Side-chain changes in a minibinder against phosphoheptose isomerase

The binder covers a mostly helical surface of bacterial phosphoheptose isomerase, where leucines and isoleucines lie among charged arginines and glutamates. It is a 69-residue minibinder that lays its first helix along this surface, with further contacts from its second. All structures and outcomes described here come from computation rather than measurement.

Target sequence: MHDGIELRRQCIDTLSEPLLKASEMMVACLQKGGKVLACGNGGSAADAQHFAAELVNRFEMNRRGLAAVAMTHDASVITSIANDFSFDRIFSRQVEALGRPEDLLLAISTSGNSENVVAAAKAAAAIGMQTIALTGKDGGLLGQVETVQVLLNIDHPSTPRIQEMHITCLHILCSLVDETMFGDDA

Starting binder sequence: WSREFMMMIWLRTFYGQILELVDELIAELEEALDGGDEEVKQELKESRAMKEEVEEEFDRAISILEAAQ

The two are predicted to dock like this:
């Protein structure tokens, strides 16, 4: 509990600019008819699905559905790609098939070194998609992909603490997108 | 939407979560205090001081952003 308090206090300053930029990118994507493609493994797969659901249905604001797809849940897609190619390709193959240049990749890896997530970011780059990356520790290989436009890195060694901050960032992104696109013009 | 307005949204989210966690910690320490443990007493004092510090940080950050808006 206390470690989570201190981590949040430290992140207030380090995440403010990247979160703002990530929200601007996501709004631009959605306004020009693009979609968000999300990926991650384990708990980060759950985060990807959670975020996609909050866009497609809603987070808090009652508004129209927003275009998002988690690449983490279709067992037929995932197992066939893993069987025919490799587990490293389970997300990048979906980016190649479904991604368009106006779309946005949301890439989630607590280590920054998940090979299938790094491959997705590289596939997104090859087709001109922009990428928002959520990482941890030192940002890993994913944090070094040149075409990652925004890096939300949680500089902490503990995977559970990193995941707590990732879901917080995703909720803040939902709020920022909702307010920007659908807020009452104040 | 101004940059300051958008920053206030995420500040309210983060500080809201921080204060919720601090309140939970204080409540747990208050229940544990029945034992008269000096470490619990010291932790409670520190946690209450942290709550006040966090509240002041939040108020200052919001006030600065509201003035710049």
């Amino acid at each position: 509990m206390h470690d989570g308090i201190e981590l949040r206090r430290q992140c207030i300053d380090t995440l403010s600019e990247p979160l703002l930029k990530a929200s601007e990118m996501m709004v631009a994507c959605l306004q020009k008819g693009g979609k968000v493609l999300a990926c991650g493994n384990g708990g980060s797969a759950a985060d990807a699905q959670h975020f996609a659901a909050e866009l497609v249905n809603r987070f808090e604001m009652n508004r129209r559905g927003l275009a998002a797809v988690a690449m983490t849940h279709d067992a037929s897609v995932i197992t066939s790609i893993a069987n025919d190619f490799s587990f490293d390709r389970i997300f990048s193959r979906q980016v190649e098939a479904l991604g368009r240049p106006e779309d946005l990749l949301l890439a989630i890896s607590t280590s920054g070194n998940s090979e299938n997530v790094v491959a997705a970011a590289k596939a997104a780059a090859a087709i001109g998609m922009q990428t928002i990356a959520l990482t941890g520790k030192d940002g890993g290989l994913l944090g070094q992909v040149e075409t990652v436009q925004v890096l939300l890195n949680i500089d902490h060694p503990s995977t559970p603490r990193i995941q707590e901050m990732h879901i917080t960032c995703l909720h803040i992104l939902c709020s920022l997108v909702d307010e920007t696109m659908f807020g009452d013009d104040a | 939407w101004s940059r300051e307005f958008m920053m206030m949204i995420w500040l309210r989210t983060f500080y809201g979560q921080i204060l919720e966690l601090v309140d939970e910690l204080i409540a747990e320490l208050e229940e544990a205090l029945d034992g008269g443990d000096e470490e619990v007493k010291q932790e409670l004092k520190e946690s209450r001081a942290m709550k006040e510090e966090v509240e002041e940080e939040f108020d200052r950050a919001i006030s600065i952003l509201e003035a710049a808006q």

Each trial changes the template, meaning the best binder so far, and is compared with it.

Q: What does Phe5→His do in the binder's first helix?

A: Predicted affinity stays about the same. Phenylalanine only grazes the target's Glu179, whereas histidine hydrogen bonds to it. Elsewhere, binder Leu21 loses contact with target Met1. The new bond brings no net gain, and Phe5 stays.

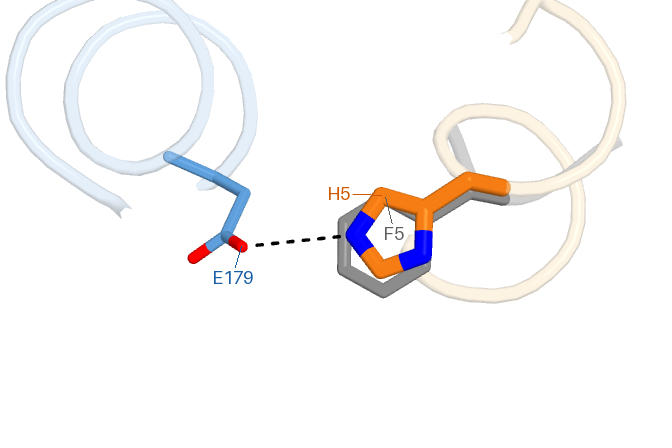
Phe5→His beside target Glu179, with the old side chain gray, the new one orange and the target's residues blue. Dashes in these pictures mark polar contacts in a single prediction; the discussion ignores those that don't recur across predictions.

Q: How does Arg3→Phe fare near the start of that helix?

A: It underperforms in silico. Arginine forms a salt bridge with target Glu17 and rests against target Leu20, while the variant cannot be placed reliably. Losing the charge pair is a plausible cause, and Arg3 is retained.

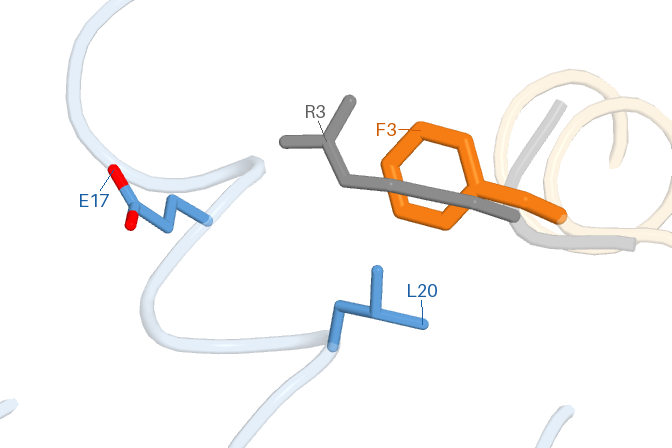
Arg3→Phe with target Glu17 and Leu20.

Q: What follows from Gln17→Lys, midway along the first helix?

A: Predicted affinity decreases, so the change is dropped. Glutamine hydrogen bonds to the target's Arg8 and Thr168. Lysine may be repelled by the positive charge of Arg8, although the variant's modelled position is too uncertain to confirm this.

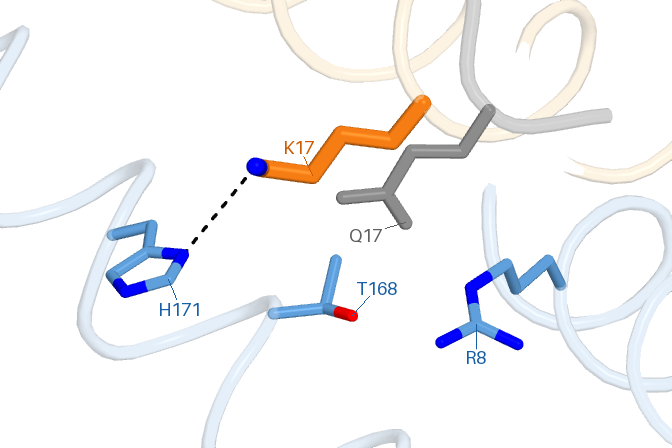
Gln17→Lys among target Arg8, Thr168 and His171.

Q: What happens with Trp1→Ser, in the binder's opening loop?

A: The prediction is essentially unchanged, and Trp1 stays. Tryptophan hydrogen bonds to the backbone of target Glu179 and lies against that residue, Thr180, Gly183 and Asp184. Serine makes no lasting contact, which suggests that tryptophan's interactions add little.

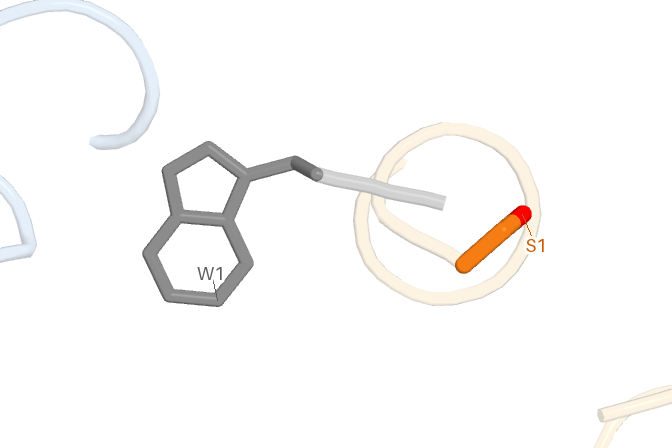
Trp1→Ser, with the old binder laid onto the new pose and no target residue near enough to draw.

Q: And Asp59→Ala, in the second helix?

A: It performs on a par with the template in silico and is not kept. Neither side chain steadily touches the target, so the charge removed appears to have little role at the interface.

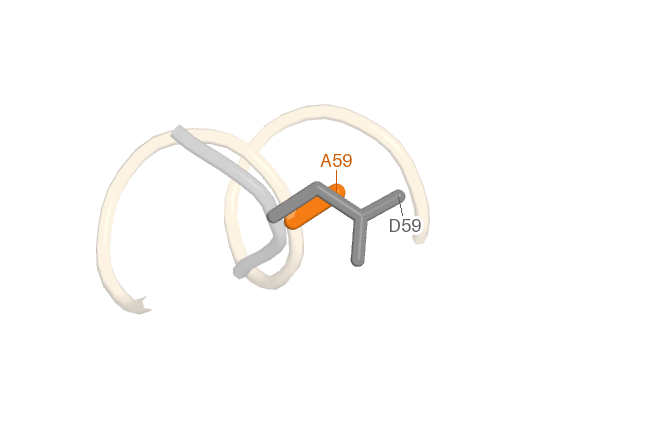
Asp59→Ala, with no target residue close enough to show.

Q: What is the effect of Phe14→Leu + Gln17→Leu in the first helix?

A: Together they leave predicted affinity about level, and neither is carried forward. Phe14 contacts the target's Arg8, Ile12, Met165, Thr168 and Ile172, of which leucine keeps Arg8 and Ile12. Leu17 gives up glutamine's hydrogen bonds and only brushes Thr168. Meanwhile, binder Met6 leaves target Leu20, binder Met7 settles against target Ser16 and Leu20, and binder Trp10 hydrogen bonds to Ser16. These gains may offset the losses.

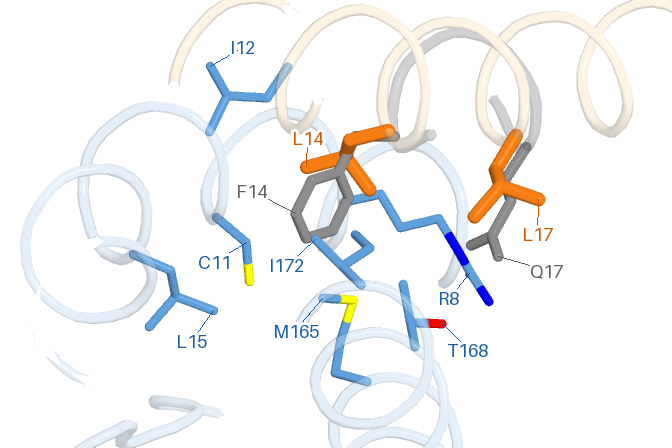
Phe14→Leu + Gln17→Leu with target residues including Arg8, Ile12, Thr168 and Ile172.

Q: How does Met6→Ser, early in the first helix, compare?

A: It roughly ties in the prediction, so Met6 remains. Methionine lies against target Leu20 and Leu176, which the short, polar serine scarcely reaches. The contacts do not explain why this loss is tolerated.

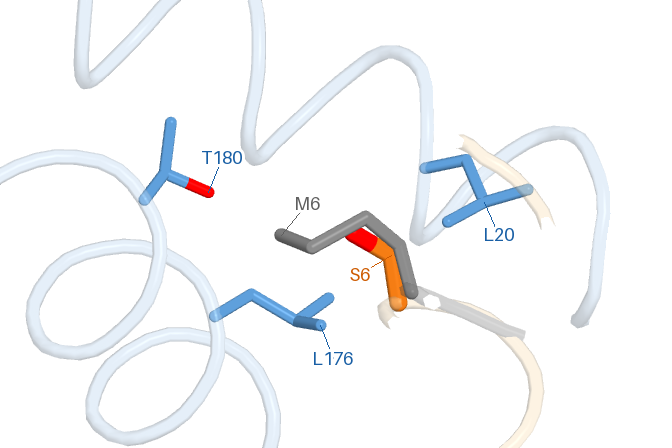
Met6→Ser near target Leu20, Leu176 and Thr180.

Q: What does Val22→Ile do farther along that helix?

A: The predicted stability of the complex hardly moves, and Val22 stays. Both branched, nonpolar side chains meet target Ile5, so the extra carbon finds no new partner. Binder Glu24 also loses touch with target Met1.

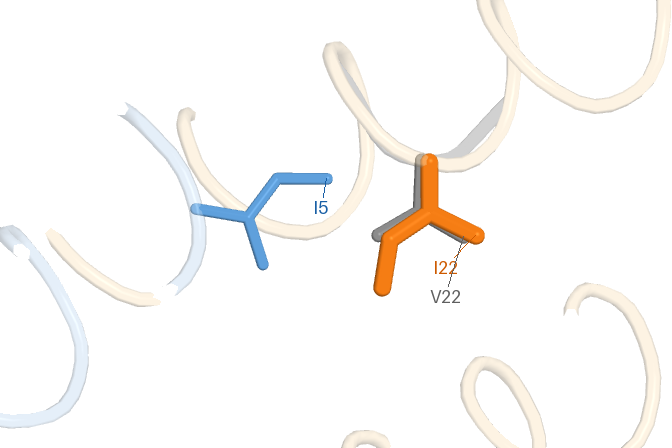
Val22→Ile beside target Ile5.

Q: What comes of Met7→Tyr in the first helix?

A: There is no clear difference in silico. Methionine skims target Leu20, while the larger tyrosine leans on target Ser16. That small polar partner may offer an aromatic ring little, and the template keeps Met7.

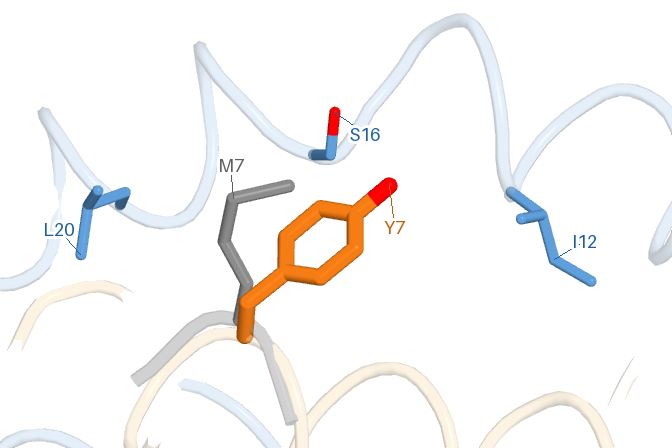
Met7→Tyr with target Ile12, Ser16 and Leu20.

Q: How does Glu57→Trp fare in the second helix?

A: It is predicted to destabilize the complex severely and is discarded. Glutamate forms a salt bridge with target Arg9, which a bulky, neutral tryptophan cannot replace. No dependable bound arrangement emerges for the variant, so lost charge pairing and crowding both remain possible causes.

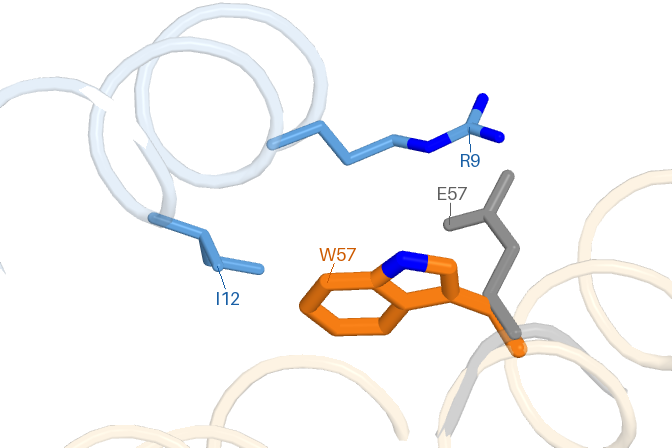
Glu57→Trp near target Arg9 and Ile12, with the variant laid onto the earlier design's pose.

Q: What happens with Trp10→Asn in the first helix?

A: Predicted affinity increases greatly, and this variant becomes the template. Tryptophan presses against the target's Ile12, Ser16 and Ile172. Asparagine instead hydrogen bonds to the Ser16 backbone and touches target Leu19. Binder Met7 now reaches target Ser16 and Glu17, binder Met6 trades target Leu20 for Glu179, and binder Phe14 leaves target Arg8. A likely reading is that tryptophan is too bulky here and a smaller residue lets the helix settle.

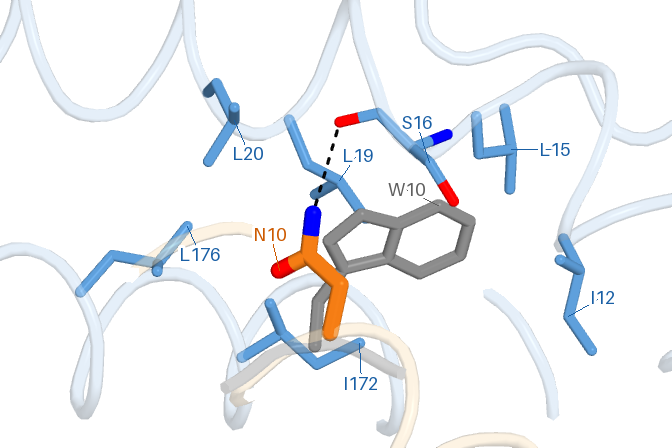
Trp10→Asn amid target residues including Ile12, Ser16, Leu19 and Ile172.

Q: What follows from Tyr15→Met, in the middle of the same helix?

A: The variant comes out behind in the prediction, so Tyr15 stays. Both side chains contact target Ile12, but their neighbours shift. Binder Phe14 loses target Leu15 and Met165, and binder Met7 loses target Glu17. In exchange, binder Phe14 and Gln17 lie against target Arg8, and binder Leu11 reaches Ile12. The rigid ring may seat the helix better than flexible methionine does.

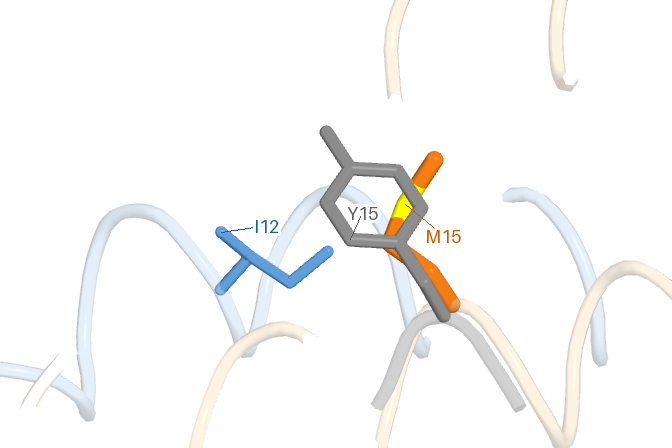
Tyr15→Met beside target Ile12.

Q: How does Trp1→Arg compare, back in the opening loop?

A: It outperforms the template in silico and replaces it. Both residues lie against target Glu179 and Gly183. Arginine exchanges the hydrogen bond to the Glu179 backbone for one to the Gly183 backbone, and adds salt bridges with target Glu179 and Asp184. Positive charge appears to suit this acidic end of the target.

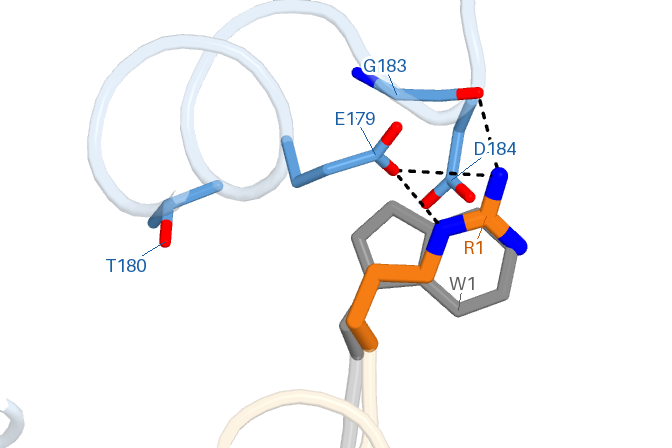
Trp1→Arg with target Glu179, Thr180, Gly183 and Asp184.

Q: And Arg1→Lys at the same position?

A: The two are about even in the prediction, and Arg1 remains. Lysine still touches target Glu179 and Gly183 and pairs with Asp184, but lacks the Glu179 salt bridge and the backbone hydrogen bond. The charge may matter more than the exact bonding pattern.

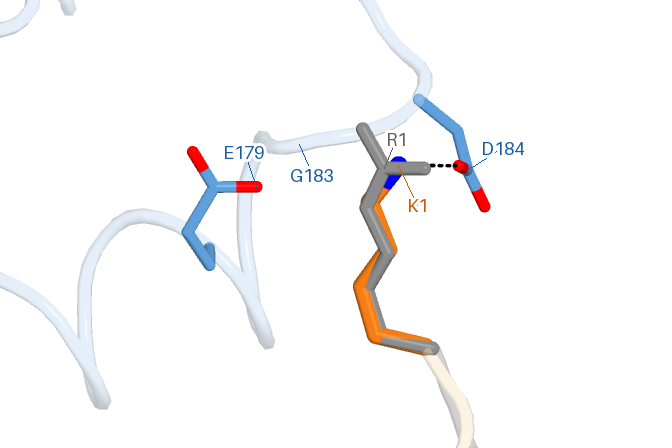
Arg1→Lys with target Glu179, Gly183 and Asp184.

Q: What is the effect of Asn10→Ile + Phe14→Leu in the first helix?

A: The pair is predicted to stabilize the complex, and both changes enter the template. Ile10 gives up asparagine's hydrogen bond but nestles against the target's Ser16, Leu19, Leu20 and Leu176, a largely nonpolar patch. Leu14 keeps only target Ile12 and Ile172 from phenylalanine's broader footprint.

Elsewhere, binder Arg3 gains a salt bridge with target Glu24, and binder Met6 and Ile18 reach target Leu20 and Ile12, respectively. Binder Arg1, Leu21 and Met50 lose their respective contacts with target Gly183, Met1 and Ile5. A better hydrophobic fit is plausible, but neither change is tested alone, so the credit belongs to the pair.

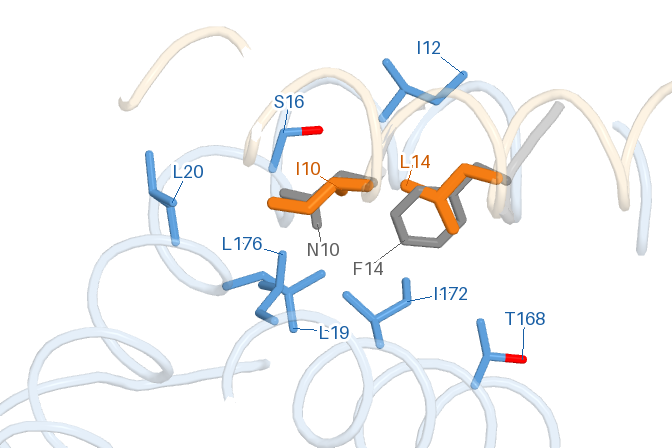
Asn10→Ile + Phe14→Leu with target residues including Ile12, Leu19, Leu20, Ile172 and Leu176.

Q: What does Leu21→Ala do later in the first helix?

A: Predicted affinity holds roughly steady, and the change is not adopted. Leucine touches target Gly4, Ile5 and Arg8, while alanine reaches only Ile5. Binder Met50 regains Ile5, but binder Arg3, Gln17 and Glu24 lose their respective links to target Glu24, Arg8 and Met1. The contacts leave the even result unexplained.

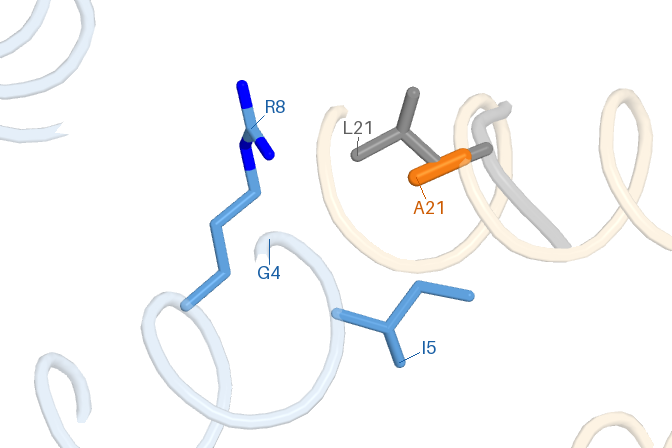
Leu21→Ala near target Gly4, Ile5 and Arg8.

The best design overall carries Trp1→Arg + Trp10→Ile + Phe14→Leu. It comes out far ahead of the start in the prediction, and its interface is modelled with confidence.

Final binder sequence: RSREFMMMIILRTLYGQILELVDELIAELEEALDGGDEEVKQELKESRAMKEEVEEEFDRAISILEAAQ

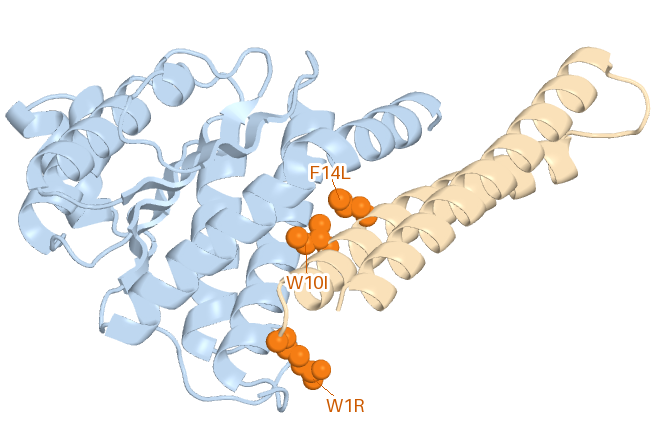
The whole final complex, with the target pale blue, the binder pale orange and the side chains that differ from the start as orange spheres.

Against this target, the predictions favor a nonpolar helical face with moderately sized side chains at its centre. Binder Ile10 and Leu14, supported by Met6, Met7, Ile9, Thr13 and Ile18, cover the target's Ile12, Leu19, Leu20, Ile172 and Leu176. Position 10 does better with something smaller than tryptophan, and position 15 with tyrosine than with methionine.

Around that face, the predictions favor complementary charges: arginine or lysine at binder position 1 for the target's acidic end, Arg3 for target Glu17 and Glu24, and Glu57 alongside Glu53 for target Arg9. Binder Gln17 supplies hydrogen bonds to target Arg8 and Thr168, although leucine is tolerated there when paired with Leu14. The choices to avoid are tryptophan at 10, methionine at 15, lysine at 17, and aromatic rings in place of the charged residues at 3 and especially 57.